# Mutational analysis of a minibinder against an IS110 family transposase

The target is a bacterial IS110 family transposase.

Target sequence: MTTNLLKSVILGVDSHPDIHVGAVINQTGKLLGTHIIQTNQSGYLELLDWALSFGILERAGIEGTGTFGAALTRYLIKNGIYVVEVNRPDRSKPRLEGKSDPLDAENAVRRM

Starting binder sequence: DIEELYERLKKKVENMNDIVEELLERMFENYDDRSLASYYNQLKRLIRRYDDDESLMEAVEEFFEFLEEEREERQ

All structures and mutational effects described here come from computation, not from experiment.

## 1. R26A and S38E

Binder Arg26 touches target Thr3 and Ile56, hydrogen-bonds to Ser8 and the Asn4 backbone, and pairs with Glu58. Binder Ser38 hydrogen-bonds to the backbone of target Gly80. With R26A and S38E, the variant is predicted to bind much worse, and the starting design remains the running best. No reliable binding mode emerges, so the loss of these polar contacts is only a possible cause.

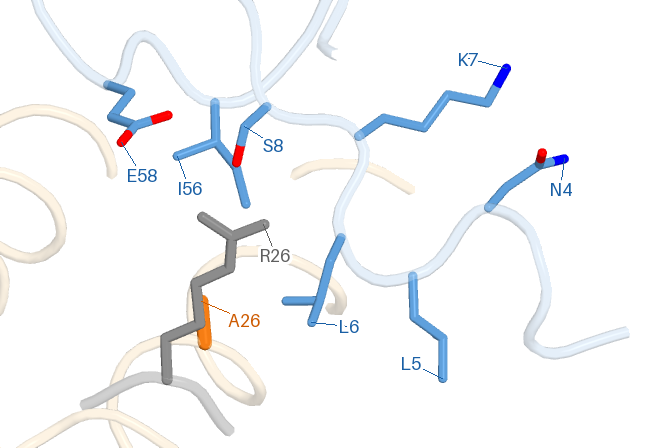
R26A near target Asn4, Ser8, Ile56 and Glu58, with the old side chain gray, the new one orange and target residues blue. In every panel, a dashed line is a polar contact in that particular model; some don't hold up in repeat predictions, and the text doesn't count them.

## 2. R26Q and R45F

R26Q replaces the same arginine in helix 2. R45F replaces one in helix 3 that touches target Leu48, pairs with Asp49 and hydrogen-bonds to Tyr75 and Asn79. Predicted affinity is higher, and both mutations are carried forward.

Gln26 keeps only target Ile56, while Phe45 lies against target Leu45, Leu48, Asp49 and Leu52. Binder Leu46 and Arg49 gain contacts with target Leu52 and Asp49, respectively, and binder Glu22 loses target Asn4. An aromatic ring plausibly suits this leucine-rich helical surface, although neither mutation is tested alone.

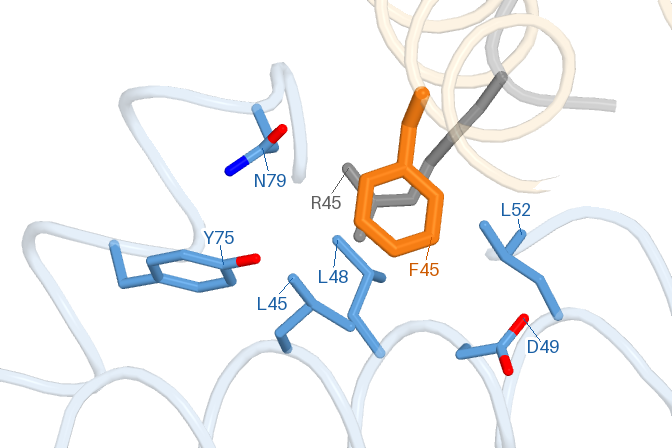
R45F among target Leu45, Leu48, Asp49 and Leu52.

## 3. L23I and F45Y

L23I alters a leucine touching target Ile56, and F45Y adds a hydroxyl to the ring covering the target's leucine patch. The variant is far inferior by the score and is discarded. Ile23 still touches target Ile56, while Tyr45 keeps the ring's contacts, reaches target Asn79 and hydrogen-bonds to Asp49. These contacts do not explain the decline, though partly burying a hydroxyl may be costly.

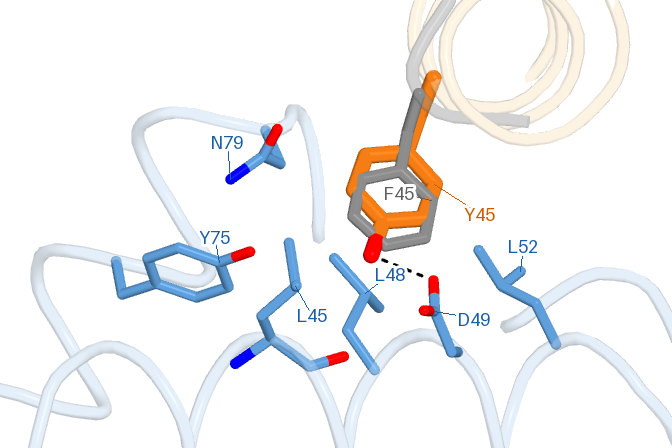
F45Y beside target Leu48, Asp49, Leu52 and Asn79.

## 4. E22D and Q42L

Binder Glu22 rests against target Lys7 and Ile56. Binder Gln42 sits among target Leu52, Leu57 and Ile81, hydrogen-bonding to the Leu57 backbone. The E22D and Q42L variant is expected to be a much weaker binder and is dropped. Its placement is uncertain, but a leucine side chain cannot make that hydrogen bond, and the shorter aspartate may also contribute.

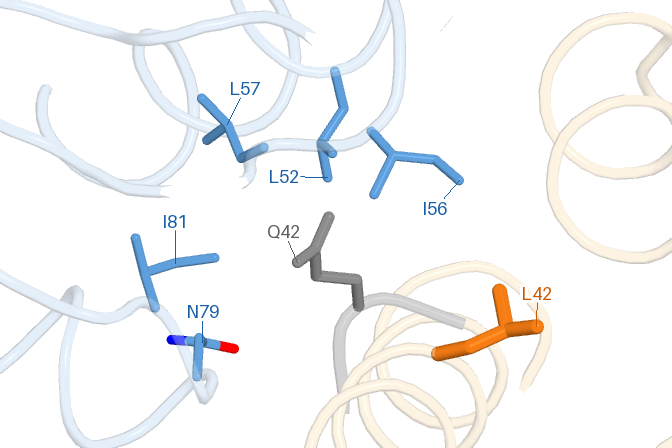
Q42L laid onto the earlier design's pose, near target Leu52, Leu57 and Ile81.

## 5. K11R and I19T

K11R changes a helix 1 residue with no persistent target contact, while I19T replaces an isoleucine touching target Gly55. This variant outperforms the running best in silico and takes its place. Thr19 touches target Gly55 and Ile56 and hydrogen-bonds to the Leu52 backbone. Because Arg11 stays out of contact, threonine's bond to the backbone is the likelier explanation, though it is not isolated.

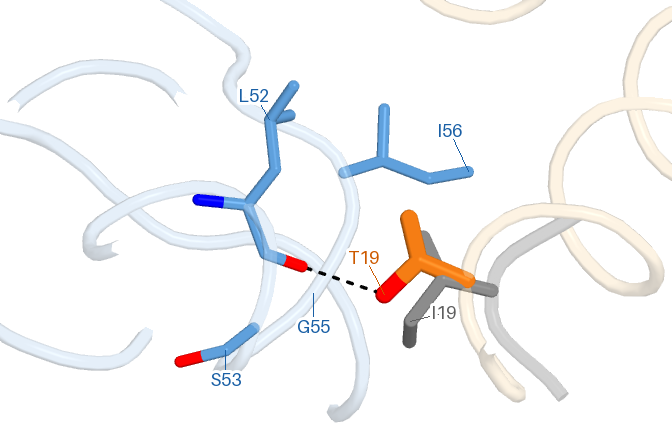
I19T beside target Leu52, Gly55 and Ile56.

## 6. D33L and S35K

D33L and S35K alter helix 3 residues that make no consistent contact with the target. Predicted affinity is much lower, and the pair is not adopted. The complex cannot be modelled reliably, leaving the cause open. Aspartate often stabilizes the start of a helix, so an effect on the binder's fold is conceivable.

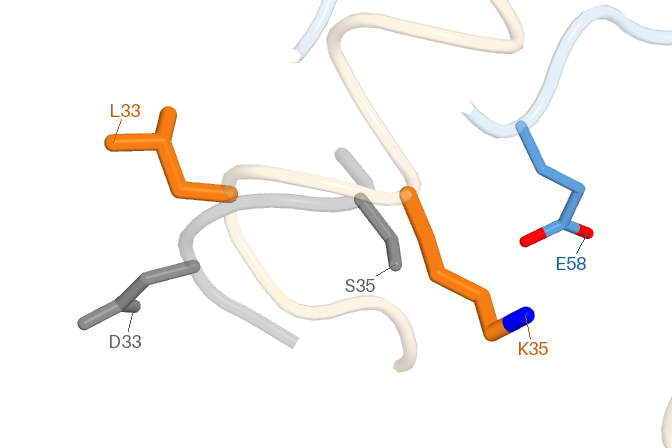
S35K and D33L with target Glu58.

## 7. N17E and R49Y

Binder Asn17, in a loop, grazes target Leu52 and Ser53, while binder Arg49 touches target Leu45 and pairs with Asp49. With N17E and R49Y, the design is predicted to bind about as well, and the running best stands. Tyr49 retains only target Leu45, Glu17 approaches the like-charged target Asp49, and binder Tyr50 loses its hydrogen bond to that aspartate. It is unclear why these changes are tolerated.

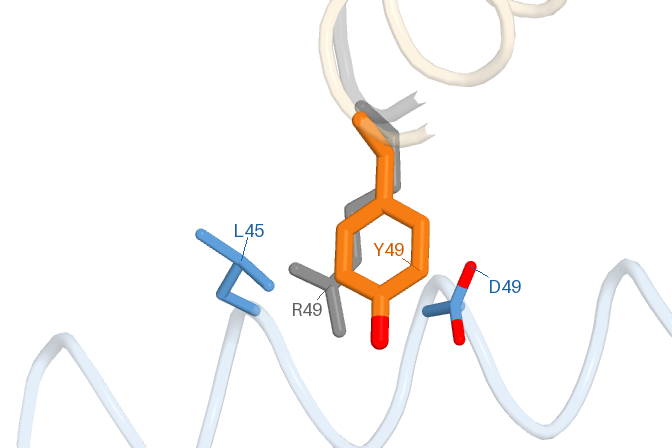
R49Y beside target Leu45 and Asp49.

## 8. R34V and L46T

R34V replaces an arginine without a regular target partner, and L46T replaces a leucine lying against target Leu52. The variant underperforms severely in silico and is set aside. It has no dependable docked structure. Lost hydrophobic contact could be responsible, as could placing β-branched residues, which helices disfavor, in helix 3.

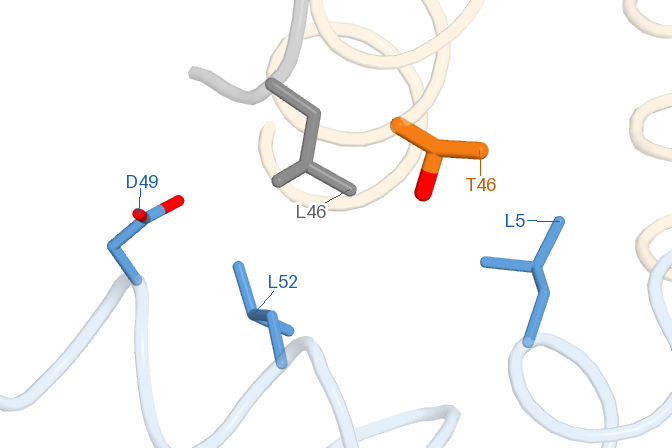
L46T near target Leu5, Asp49 and Leu52.

## 9. L23F, R34K and F45Y

L23F enlarges a residue touching target Ile56, R34K changes one without a stable contact, and F45Y modifies the ring on the target's leucine patch. The result is expected to be a far weaker binder, so none is kept. Its contacts cannot be assigned reliably, but it shares F45Y and the loss of binder Leu23 with variant 3, casting suspicion on both.

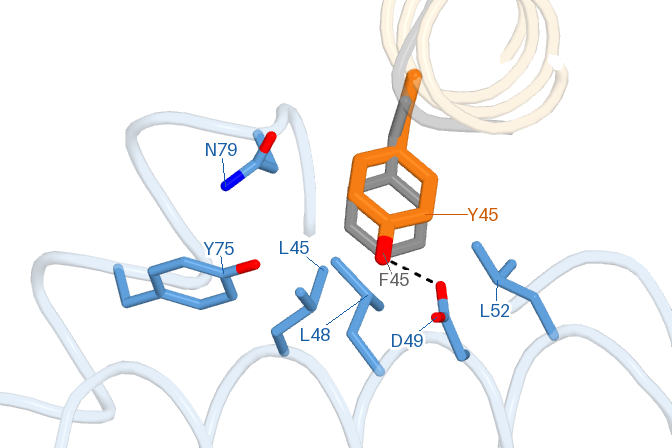
F45Y with target Leu45, Leu48, Asp49 and Leu52.

## 10. T19N, Q42Y and F45T

T19N and Q42Y replace the residues bonded to the target backbone at Leu52 and Leu57, and F45T removes the ring from the leucine patch. Predicted affinity is far lower, and the running best is unchanged. No trustworthy pose is found, perhaps because several anchoring points are disturbed at once.

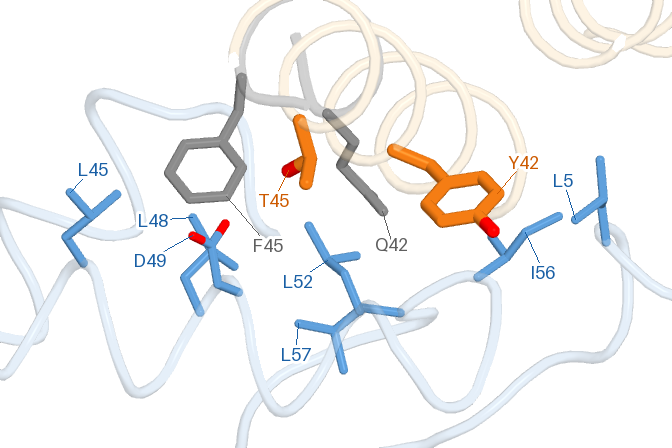
Q42Y and F45T near target Leu45, Leu48, Leu52 and Leu57.

## 11. L9I and Q26M

Binder Leu9 has no lasting target contact, and in the running best Gln26 touches target Asn4 and Ile56. The L9I and Q26M variant is comparable by the score and is not retained. Met26 keeps target Ile56, and the backbone of binder Arg34 gains a hydrogen bond to target Tyr82. This may offset the contacts that binder Tyr39 and Gln42 lose with target Glu58 and Leu52, respectively.

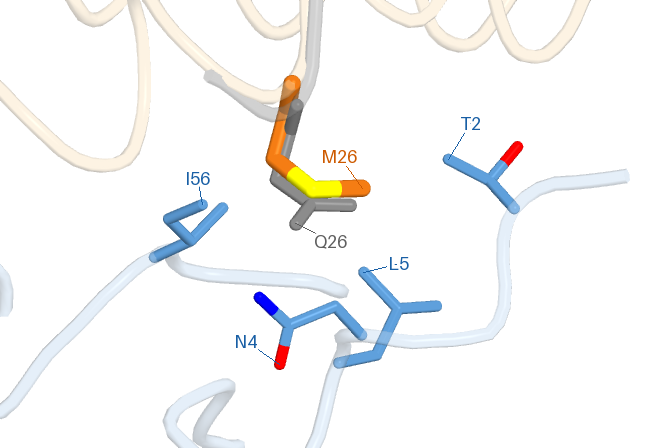
Q26M near target Asn4 and Ile56.

## 12. R34Q and F45L

R34Q changes a residue with no steady partner, and F45L shrinks the side chain spanning target Leu45, Leu48, Asp49 and Leu52. The variant is predicted to bind much worse and is discarded.

Gln34 only brushes target Tyr82. The new leucine touches target Leu45, Leu48 and Asn79 but misses Asp49 and Leu52, and binder Tyr39, Arg49 and Tyr50 also lose contacts. Hydrophobicity without the ring's reach may be insufficient here.

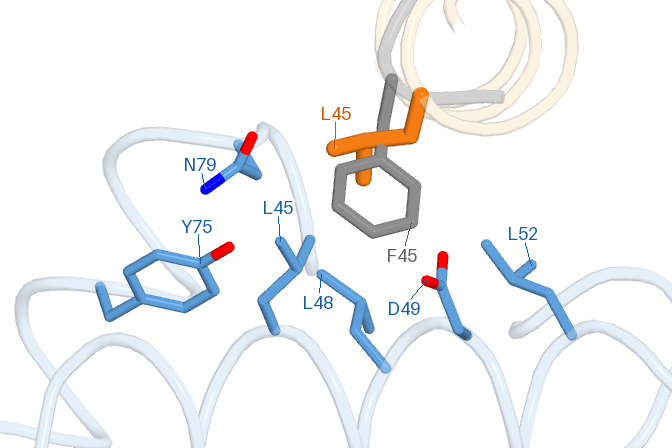
F45L among target Leu45, Leu48, Leu52 and Asn79.

## 13. F45Q and Y50F

F45Q makes the residue on the target's leucine patch polar, while Y50F replaces a tyrosine hydrogen-bonded to target Asp49. In silico the pair underperforms by a wide margin, and neither is kept. Gln45 touches target Leu48 and Leu52 and bonds to Asp49, but loses Leu45. Phe50 disengages, and binder Tyr39 loses its bond to target Glu58. The new hydrogen bond probably cannot repay these losses.

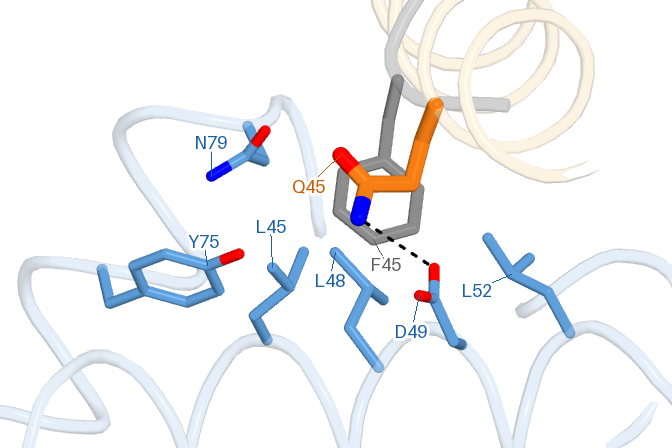
F45Q beside target Leu48, Asp49 and Leu52.

## 14. E22W, S35K and Y50R

Binder Glu22 touches target Lys7 and Ile56, binder Ser35 has no regular partner, and binder Tyr50 bonds to target Asp49. With E22W, S35K and Y50R, the design is expected to be a stronger binder and becomes the running best.

Trp22 covers target Lys7, Gly55 and Ile56, while Lys35 and Arg50 form salt bridges with target Glu58 and Asp49, respectively. Broader loop coverage and complementary charges may both help, but their shares cannot be separated. S35K also appears in variant 6, which suggests that D33L was the liability there.

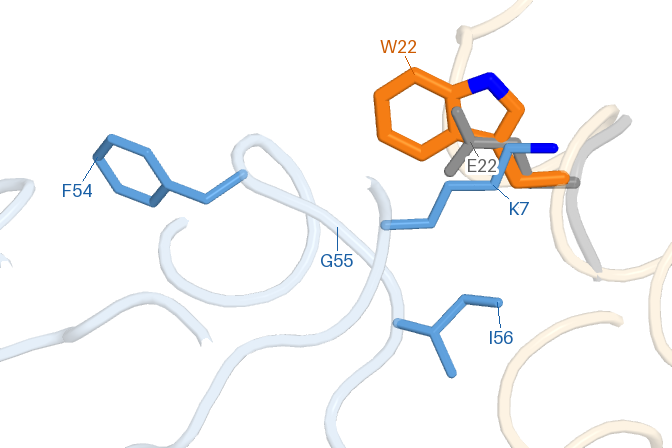
E22W against target Lys7, Gly55 and Ile56.

## 15. L23K and N41H

L23K puts a charge at a position touching target Ile56, and N41H replaces an asparagine that skims target Asn79 and Gly80. This variant is markedly inferior by the score and is dropped. Lys23 shifts to target Leu52 and bonds to the Gly55 backbone, while His41 meets target Gly80. Binder Thr19 loses its hydrogen bond and packing, suggesting that the lysine displaces it.

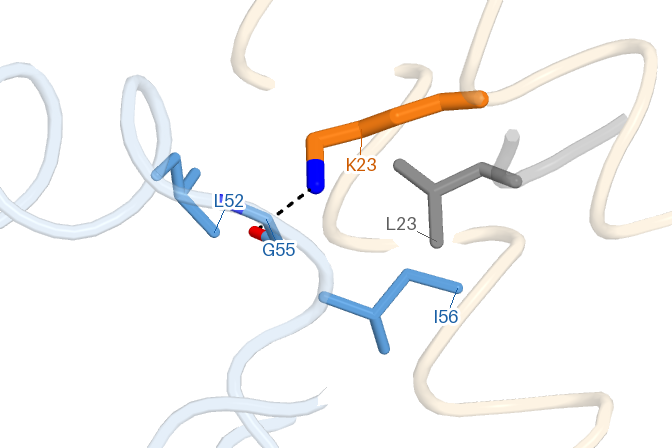
L23K near target Leu52, Gly55 and Ile56.

## 16. E25Q and N41F

E25Q neutralizes a glutamate paired with target Lys7, and N41F enlarges the residue lightly touching target Asn79 and Gly80. Predicted affinity is essentially unchanged, so the running best stays. Gln25 hydrogen-bonds to target Lys7, and Phe41 settles against target Asn79 and Gly80. Either the added packing balances the lost salt bridge, or neither matters much.

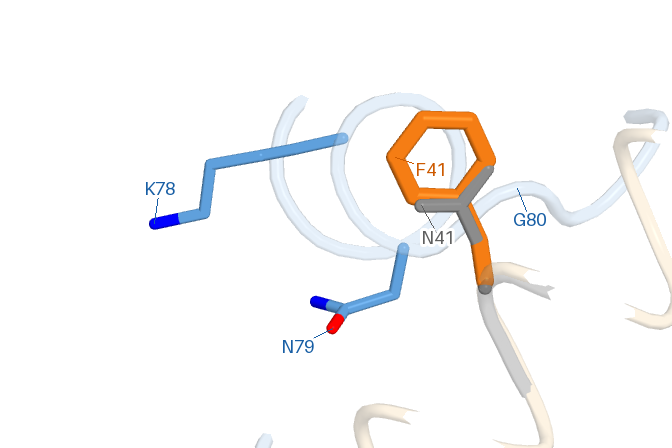
N41F beside target Lys78, Asn79 and Gly80.

## 17. L23F and N41S

L23F introduces a ring where leucine meets target Ile56, and N41S shortens the residue bordering target Asn79 and Gly80. The variant is predicted to bind far worse and is not adopted. Both new residues keep the old contacts, yet binder Thr19 loses its hold on target Leu52, Gly55 and Ile56. The bulkier Phe23 may crowd this neighbor, one helical turn away.

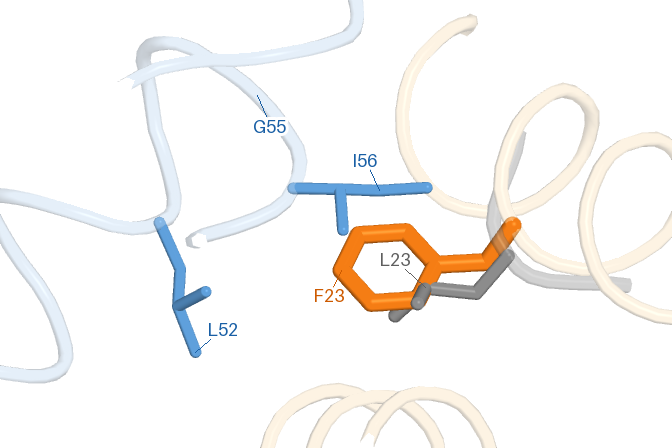
L23F near target Leu52, Gly55 and Ile56.

## 18. E25H and F45Y

E25H replaces the salt-bridge partner of target Lys7, and F45Y again alters the ring on the leucine patch. A much weaker binder is expected, and both mutations are discarded.

His25 makes no lasting contact. Tyr45 hydrogen-bonds to target Asp49 and the Leu45 backbone, and binder Gln26 bonds to target Asn4. However, binder Arg50 loses its salt bridge to target Asp49, and binder Gln42 loses target Leu52. Every Tyr45 variant fares poorly, which implicates the hydroxyl, although it is never tested alone.

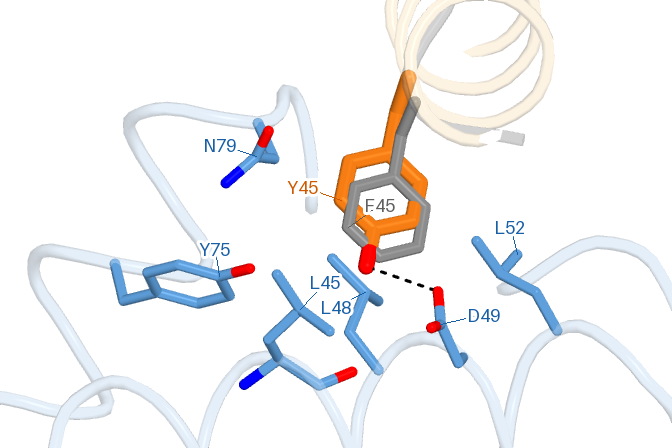
F45Y among target Leu45, Asp49, Leu52 and Asn79.

## 19. L23F and Q26V

L23F and Q26V both change residues resting against target Ile56. The variant greatly underperforms the running best in silico and is not kept. Both new side chains still reach that isoleucine, and binder Ser38 gains target Tyr82, but binder Thr19 again loses its contacts. The parallel with variant 17 supports crowding by Phe23 as the cause.

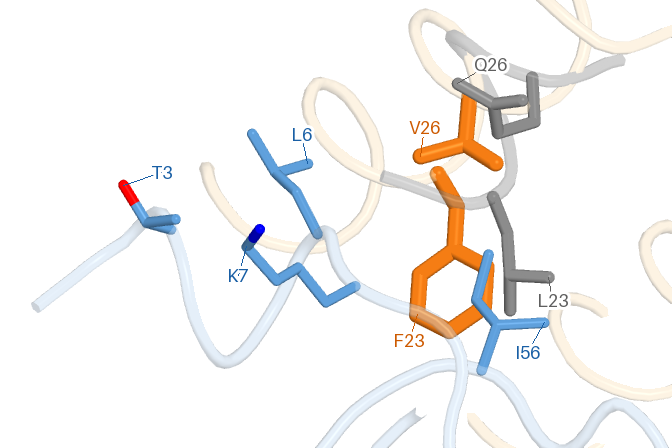
Q26V and L23F near target Thr3, Lys7 and Ile56.

## Final design and target preferences

The overall best is variant 14, which carries K11R, I19T, E22W, R26Q, S35K, R45F and Y50R. It is predicted to bind far better than the starting design, and its interface is modelled with confidence.

Final binder sequence: DIEELYERLKRKVENMNDTVEWLLEQMFENYDDRKLASYYNQLKFLIRRRDDDESLMEAVEEFFEFLEEEREERQ

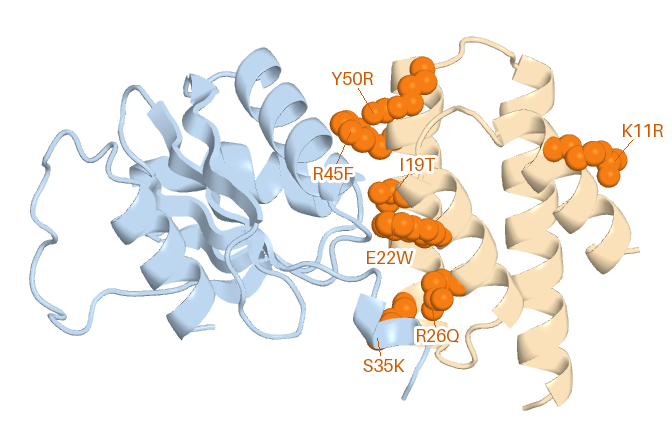
The final complex, with the target pale blue, the binder pale orange and side chains that differ from the start as orange spheres.

On binder helix 3, the predictions favor Phe45 and Leu46 against the target's helical leucines, with Gln42 bonded to the backbone of target Leu57. On helix 2, they favor a small hydrogen-bonding Thr19, a broad aromatic Trp22 and an aliphatic Leu23 around the target's Gly55–Ile56 loop. Positive charges appear to suit the acidic rim, with binder Lys35 facing target Glu58 and binder Arg49 and Arg50 facing target Asp49. Binder positions 25, 26, 41 and 49 tolerate some substitution.

The predictions disfavor variants with tyrosine, leucine, glutamine or threonine at binder position 45, or with a β-branched, aromatic or charged residue at position 23. They also disfavor those that replace binder Asp33, Gln42 or Leu46. Because the mutations come in combinations, these preferences are inferences, but together they suggest that extra hydrogen bonds do not make up for a disturbed hydrophobic fit.